Engineer: The target is a chemoreceptor zinc-binding domain-containing protein from unclassified Bacteroidota, possibly just one domain of it. The site is a helical surface and adjoining loop, mixing hydrophobic side chains with lysines.

The target sequence is: MNIDFYLAKHKHLMWKIRLKAFLIGLKDMEEKQVVSHHDCDLGKWLDNFAMNEYKNIEELKKLEKLHIKMHNVVADIVRVKNENNMEEACKLYKMMKAYSDNIIALLDIVDNKLKQIG

The binder is a nanobody that starts as: EVQLVESGGGLVQPGGSLRLSCAASGSISRFNIMAWYRQAPGKGRELVAGILLGTDTGYADSVKGRFTISRDNAKNTLYLQMNSLRPEDTAVYYCAFFEFGVNPSGDPEYWGQGTLVTVSS

Predicted starting complex, target first:
Amino acid sequence: MNIDFYLAKHKHLMWKIRLKAFLIGLKDMEEKQVVSHHDCDLGKWLDNFAMNEYKNIEELKKLEKLHIKMHNVVADIVRVKNENNMEEACKLYKMMKAYSDNIIALLDIVDNKLKQIG
Amino acid sequence: EVQLVESGGGLVQPGGSLRLSCAASGSISRFNIMAWYRQAPGKGRELVAGILLGTDTGYADSVKGRFTISRDNAKNTLYLQMNSLRPEDTAVYYCAFFEFGVNPSGDPEYWGQGTLVTVSS
């Protein structure tokens, strides 16, 4: 059961870009358009395969926690921006960016560890 | 470091057209959002149009159907085609480029110097 780590990183980077465009007023966004962490490809792989097959990789546990936090903060950004609270939206965007950077780093670590399991 | 230089502004009659250019000193393909802003006398800067991820465009309601944003990666240039110009479009127009590897909140990483568009009889 393989996940494309390059594509997973790309999709999470895409969400950062879409949120920035939303924050600056270039695009509209509704909270309902934010998919749950269970419905994206990384979340499905974590739920249905990786956490059972690779129990001993601690970075997977960290990745799961951060992935949930990132999806939640993305939904919060959209909600508070649409409530006209730009100051809070920008604060949450900074937090989301930090989660995203850590997720990308963990994806690289997990990718390398899975390549070593043979 | 990228430098942005706008051109193409000028005086035009209502109903007329202008094409603005924003020439970049380096490759524009690395920027995830490229946009045009404008600033009328005594007012703040406002978003006019933008390109997200190179192909997905957005426009302020006041310019939809009249303005078209585009880019040419080979020439490292962002464009704004402005048709059916109105006196309220009179402003200094700025191009702005966003780079998502840096940690500022809502501000562009790079601004041009601006080009004046005057729509007057």

How do they meet?

Analyst: Binder Asn32, Ile33, Leu52, Leu53, Phe98 and Phe100 cover the helix around target Ile17, Lys20, Ala21 and Ile24. At the loop, binder Leu47 rests against target Gly25 and Leu26, and binder Asp56 forms a salt bridge with target Lys27. Every structure here, and every gain, loss or neutral effect, is computed rather than measured.

Engineer: Each step mutates the baseline, the best binder so far. What happens with glycine 50 to methionine, isoleucine 51 to alanine and proline 104 to glutamate?

Analyst: The modelled interaction gets much weaker. Binder Gly50 and Ile51 only graze target Leu26, and binder Pro104 brushes target Lys20. The variant cannot be placed reliably, and those light contacts do not explain the loss.

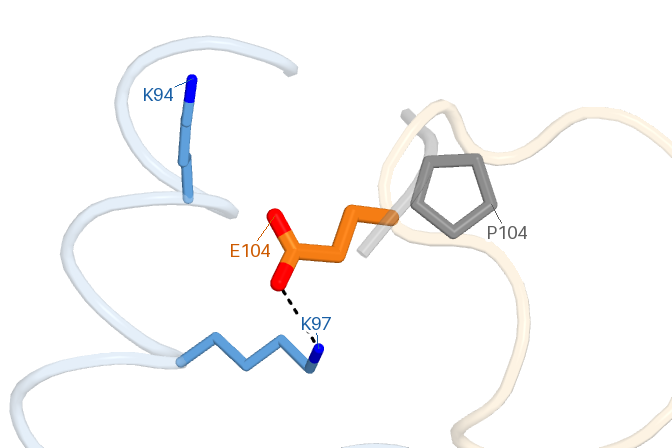
Proline 104 to glutamate is shown near target Lys94 and Lys97, with the old side chain gray, the new one orange and target residues blue. Only one of the repeated predictions is pictured each time, with dashes for its possible hydrogen bonds; a bond that most other predictions lack is treated as absent in the text.

Engineer: What about leucine 53 to glycine, aspartate 56 to phenylalanine and glycine 58 to tyrosine?

Analyst: The predicted interaction weakens sharply, leaving no dependable pose. The mutations remove both the leucine lying against target Met14 and Ile17 and the charge paired with target Lys27. Either loss could matter, as could the added bulk near target Leu26.

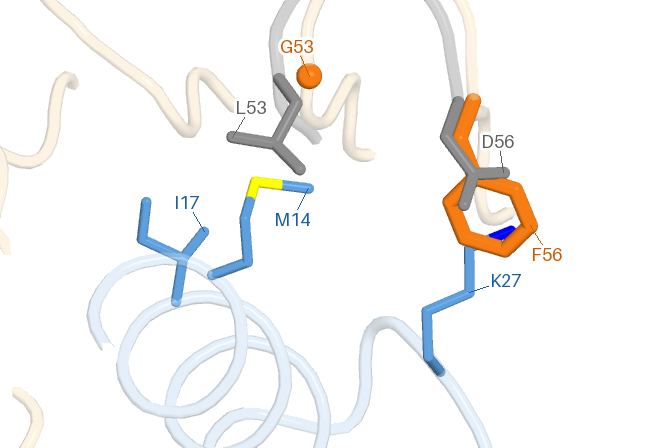
Leucine 53 to glycine and aspartate 56 to phenylalanine are overlaid on the earlier pose, with target Met14, Ile17 and Lys27.

Engineer: And isoleucine 33 to leucine, threonine 57 to histidine and asparagine 103 to glutamine?

Analyst: The modelled interaction gets weaker, and the placement becomes uncertain. Binder Ile33 sits against target Lys20, Ala21 and Ile24, so its shape may matter. However, binder Thr57, whose backbone bonds to target Lys27, also changes, as does binder Asn103, which has no lasting contact.

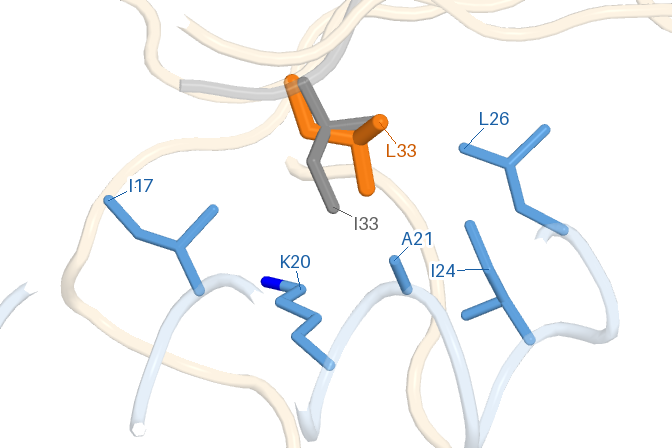
Isoleucine 33 to leucine appears among target Ile17, Lys20, Ala21, Ile24 and Leu26.

Engineer: How about isoleucine 33 to threonine, phenylalanine 98 to glutamate and asparagine 103 to threonine?

Analyst: That gives a far weaker modelled interaction and no trustworthy pose. Binder Ile33 and Phe98 both cover target Ile24, and polar or charged replacements probably suit that hydrophobic surface poorly.

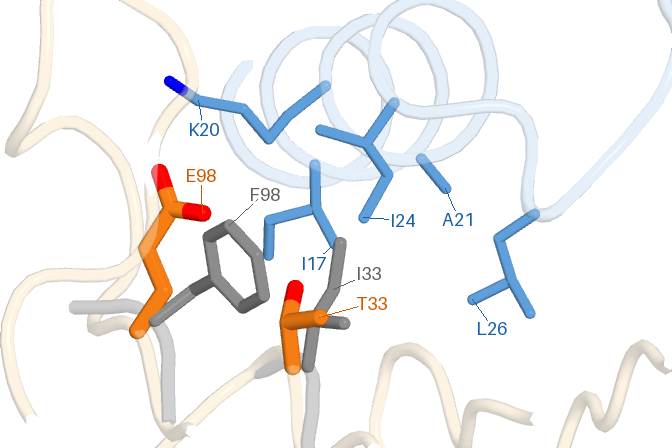
Isoleucine 33 to threonine and phenylalanine 98 to glutamate are overlaid on the earlier pose, with target Ile17, Lys20, Ala21, Ile24 and Leu26.

Engineer: What does valine 102 to aspartate do alone?

Analyst: The modelled interaction stays about the same, so the baseline stands. Both side chains merely skim target Lys97, and the new charge forms no salt bridge. Elsewhere, binder Leu52 picks up contact with target Leu26.

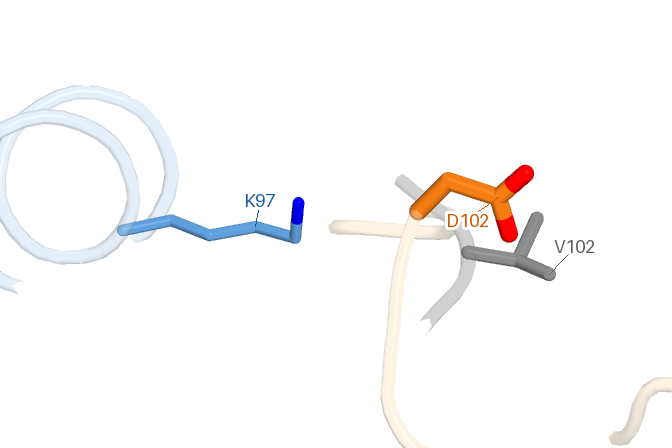
Valine 102 to aspartate is shown beside target Lys97.

Engineer: And isoleucine 33 to leucine, phenylalanine 98 to methionine and phenylalanine 100 to leucine?

Analyst: The predicted interaction becomes much weaker, with no reliable placement. The original trio covers target Ile17, Lys20, Ala21 and Ile24. All the replacements are hydrophobic, which suggests that this patch also needs particular shapes, perhaps broad aromatic faces.

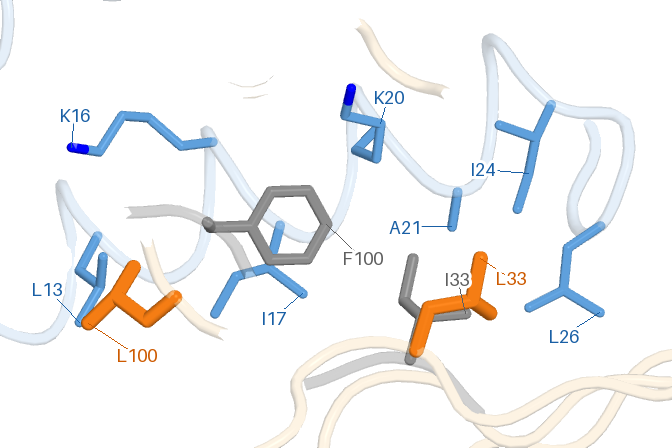
Isoleucine 33 to leucine and phenylalanine 100 to leucine are overlaid on the earlier pose, near target Ile17, Lys20, Ala21 and Ile24.

Engineer: What of asparagine 32 to aspartate, glycine 50 to alanine and glycine 101 to alanine?

Analyst: A much weaker interaction is predicted, and the pose is unresolved. Binder Asn32 lies against target Ile17, where a charge may be costly. The glycines lightly touch target Leu26 and Lys97, and may provide room or backbone freedom that alanine lacks.

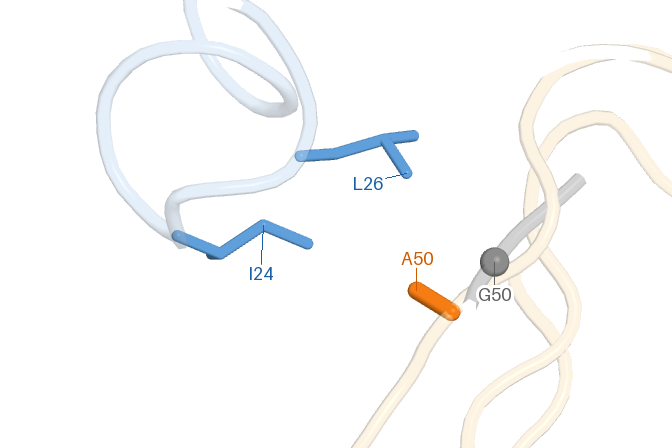
Glycine 50 to alanine is shown with target Ile24 and Leu26.

Engineer: How do isoleucine 33 to serine, phenylalanine 98 to tyrosine and phenylalanine 100 to methionine fare?

Analyst: They leave the modelled interaction far weaker, without a credible pose. Serine shrinks the cover over target Ala21, tyrosine adds a hydroxyl to the ring beside target Ile24, and methionine removes the ring on target Ile17. Their effects cannot be separated.

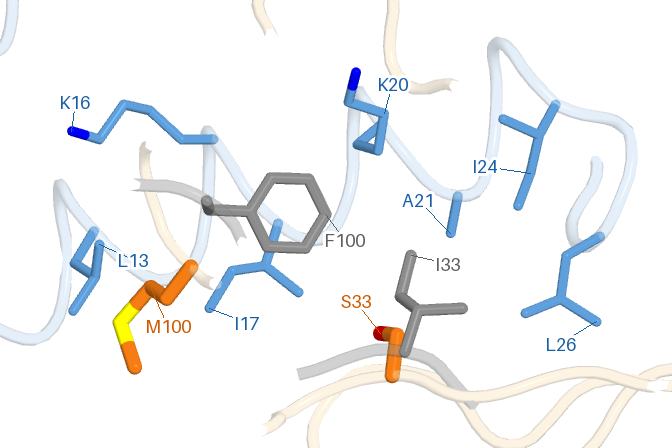
Phenylalanine 100 to methionine and isoleucine 33 to serine are overlaid on the earlier pose, near target Ile17, Lys20, Ala21 and Ile24.

Engineer: What about aspartate 56 to glutamate, glycine 58 to serine and glycine 106 to aspartate?

Analyst: The modelled interaction gets much stronger, and all three enter the baseline. Binder Glu56 keeps the salt bridge and also leans on target Lys27. Where glycine hardly reached, binder Ser58 packs against target Leu26 and hydrogen-bonds to its backbone. Binder Asp106 only brushes target Lys97.

The pose also shifts. Binder Thr57 loses its backbone bond, while binder Gly101 gains one to target Lys16, and binder Val102 and Pro104 meet target Leu13 and Asp101, respectively. No single mutation can take the credit.

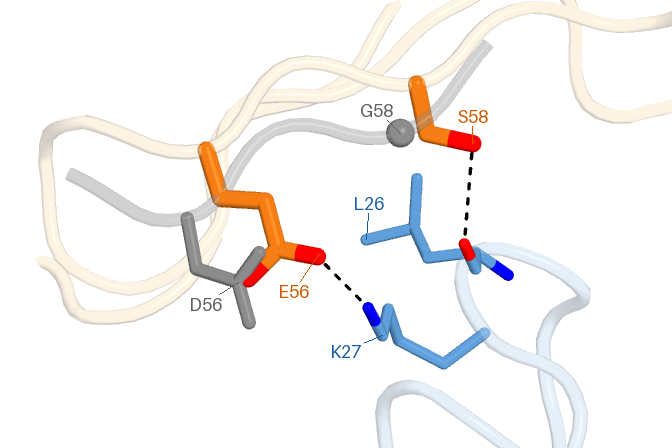
Glycine 58 to serine and aspartate 56 to glutamate appear beside target Leu26 and Lys27.

Engineer: And proline 104 to serine?

Analyst: The predicted interaction strengthens, making this the baseline. Serine touches target Lys16 and Asp101 only lightly, whereas proline packed against the latter, but binder Val102 now reaches target Ile104. Removing proline's rigid ring may let the binder's CDR3 loop settle better.

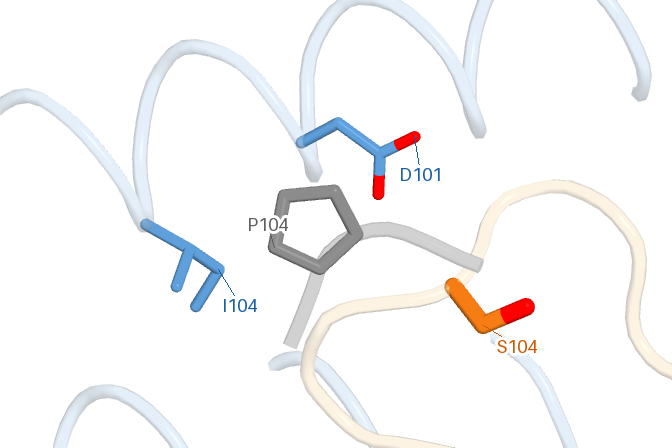
Proline 104 to serine is shown with target Asp101 and Ile104.

Engineer: What follows from glycine 50 to serine, leucine 53 to tyrosine and phenylalanine 100 to isoleucine?

Analyst: The modelled interaction weakens greatly. Binder Tyr53 adds a hydrogen bond to the backbone of target Met14, and binder Ile100 keeps phenylalanine's partners. But binder Ser50 now presses on target Leu26, while binder Ser58 loses its hold there and binder Leu47 leaves target Gly25. Crowding at the loop is one possible cause.

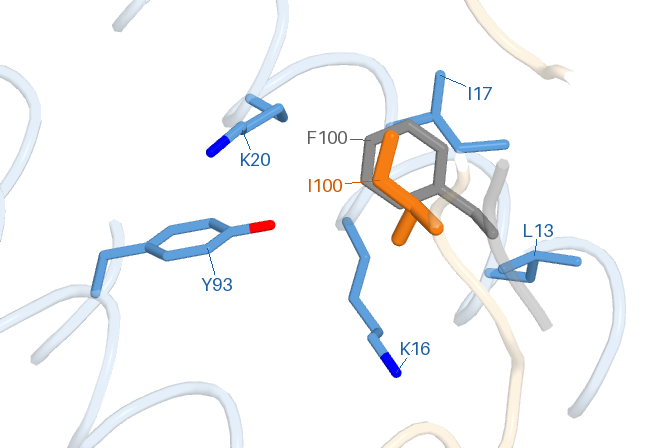
Phenylalanine 100 to isoleucine appears among target Leu13, Lys16, Ile17, Lys20 and Tyr93.

Engineer: How about glutamate 56 to aspartate, valine 102 to isoleucine and proline 108 to lysine?

Analyst: A stronger modelled interaction results, and all three carry forward. In the outgoing baseline, binder Glu56 no longer holds a steady contact, and aspartate restores the salt bridge to target Lys27. Binder Ile102, slightly larger than valine, keeps target Leu13 and Ile104 and adds target Lys9. Neither residue at binder position 108 makes lasting contact.

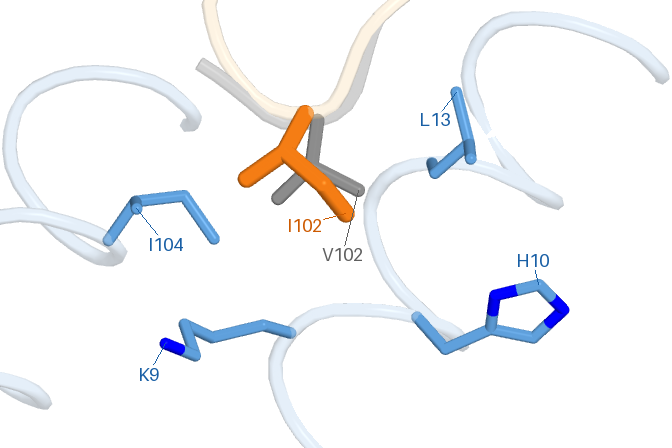
Valine 102 to isoleucine is shown with target Lys9, His10, Leu13 and Ile104.

Engineer: And asparagine 32 to histidine, glycine 50 to aspartate and aspartate 56 to glycine?

Analyst: The modelled interaction gets far weaker. Binder His32 still meets target Ile17, but the salt bridge to target Lys27 disappears. Binder Asp50 presses on target Leu26, and binder Ser58 again loses its bond to that backbone, consistent with position 50 needing to stay small.

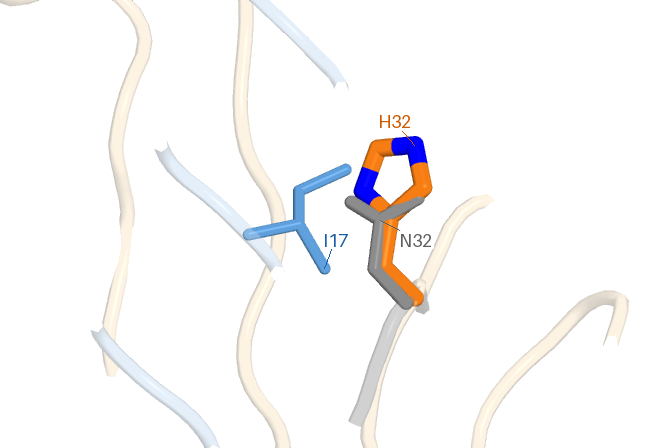
Asparagine 32 to histidine is shown beside target Ile17.

Engineer: What about isoleucine 33 to asparagine, phenylalanine 100 to tyrosine and glycine 101 to tyrosine?

Analyst: The prediction is a much weaker interaction with no settled pose. A polar amide probably replaces isoleucine poorly against target Lys20 and Ala21, and bulk at binder position 101 may disrupt its backbone bond to target Lys16.

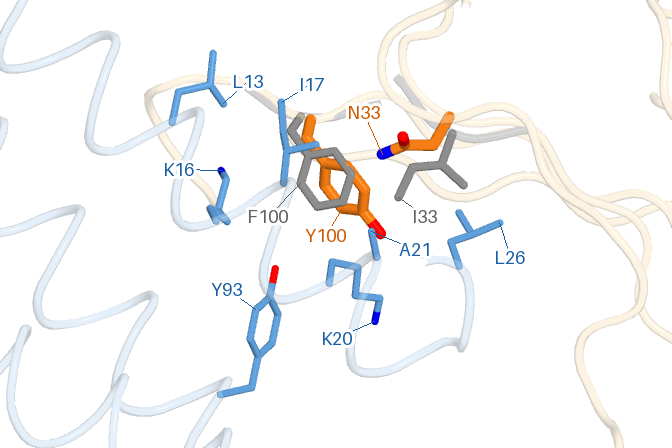
Phenylalanine 100 to tyrosine and isoleucine 33 to asparagine appear near target Lys16, Ile17, Lys20 and Ala21.

Engineer: What does isoleucine 102 to phenylalanine do?

Analyst: The modelled interaction is essentially unchanged, so isoleucine stays. The ring keeps target Lys9, Leu13 and Ile104 and adds target Tyr6 and His10, yet the wider contact brings no predicted benefit.

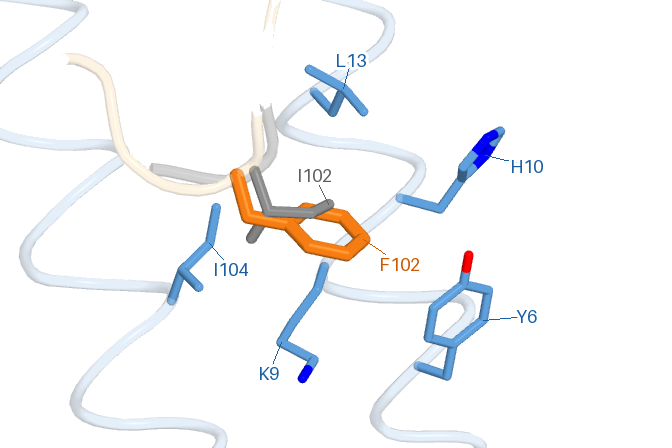
Isoleucine 102 to phenylalanine appears among target Tyr6, Lys9, His10, Leu13 and Ile104.

Engineer: And isoleucine 51 to serine, serine 58 to threonine and glycine 101 to alanine?

Analyst: Together they weaken the modelled interaction. Binder position 51 still just grazes target Leu26. Binder Thr58 holds that leucine but loses serine's hydrogen bond to target Lys27. Binder positions 101 and 104 both lose hydrogen bonds that the baseline makes to target Lys16, suggesting a disturbed CDR3.

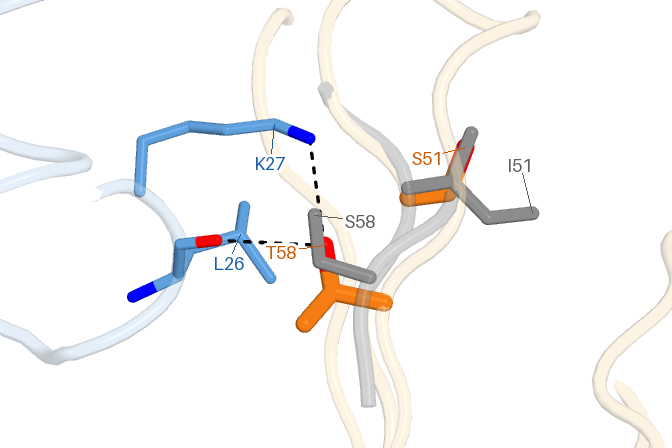
Serine 58 to threonine and isoleucine 51 to serine are shown with target Leu26 and Lys27.

Engineer: How about serine 58 to isoleucine, phenylalanine 100 to tryptophan and isoleucine 102 to leucine?

Analyst: The modelled interaction becomes much weaker. Binder Trp100 gains a hydrogen bond to target Tyr93, and binder Leu102 keeps the same partners. Binder Ile58, lacking a hydroxyl, loses the hydrogen bonds to target Leu26 and Lys27. That may explain the drop, though tryptophan's bulk could contribute.

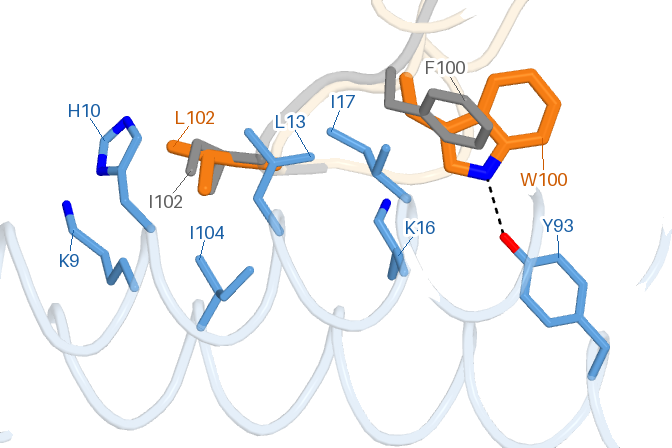
Isoleucine 102 to leucine and phenylalanine 100 to tryptophan appear near target Lys9, Leu13, Lys16, Ile17, Tyr93 and Ile104.

Engineer: Which design is best overall?

Analyst: The current baseline, whose predicted interaction is far stronger than the start's. It carries glycine 58 to serine, valine 102 to isoleucine, proline 104 to serine, glycine 106 to aspartate and proline 108 to lysine.

Its sequence is: EVQLVESGGGLVQPGGSLRLSCAASGSISRFNIMAWYRQAPGKGRELVAGILLGTDTSYADSVKGRFTISRDNAKNTLYLQMNSLRPEDTAVYYCAFFEFGINSSDDKEYWGQGTLVTVSS

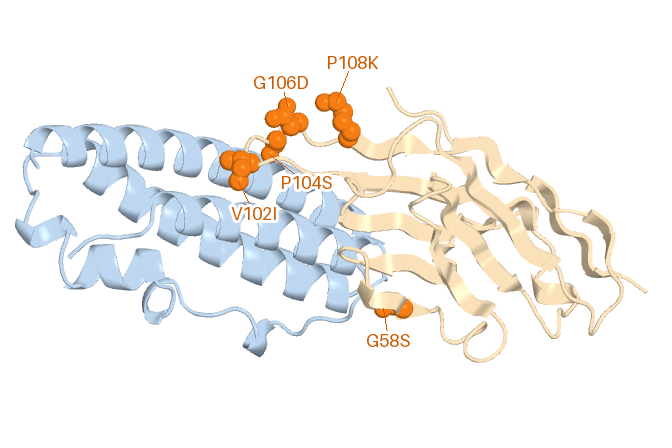
The final complex shows the target in pale blue and the binder in pale orange, with side chains that differ from the start as orange spheres.

Engineer: So what does this target want from a binder?

Analyst: The predictions favor a closely fitted hydrophobic centre, with binder Ile33, Leu52, Leu53, Phe98 and Phe100 over target Ile17, Lys20 and Ala21. At the loop, they favor a small hydroxyl at binder position 58 for target Leu26 and Lys27, and an acid at binder position 56 for that lysine.

In CDR3, binder Gly101 and Ser104 hydrogen-bond to target Lys16, while binder Asp107 and Glu109 pair with target lysines. Binder Ile102 covers target Leu13 and Ile104, where a larger ring offers no clear advantage.

The predictions disfavor enlarging binder Gly50 or Gly101, reshaping the hydrophobic centre or making it polar, and giving up the polar bonds to the target loop. Those warnings come from combined mutations, so each position's share remains an inference.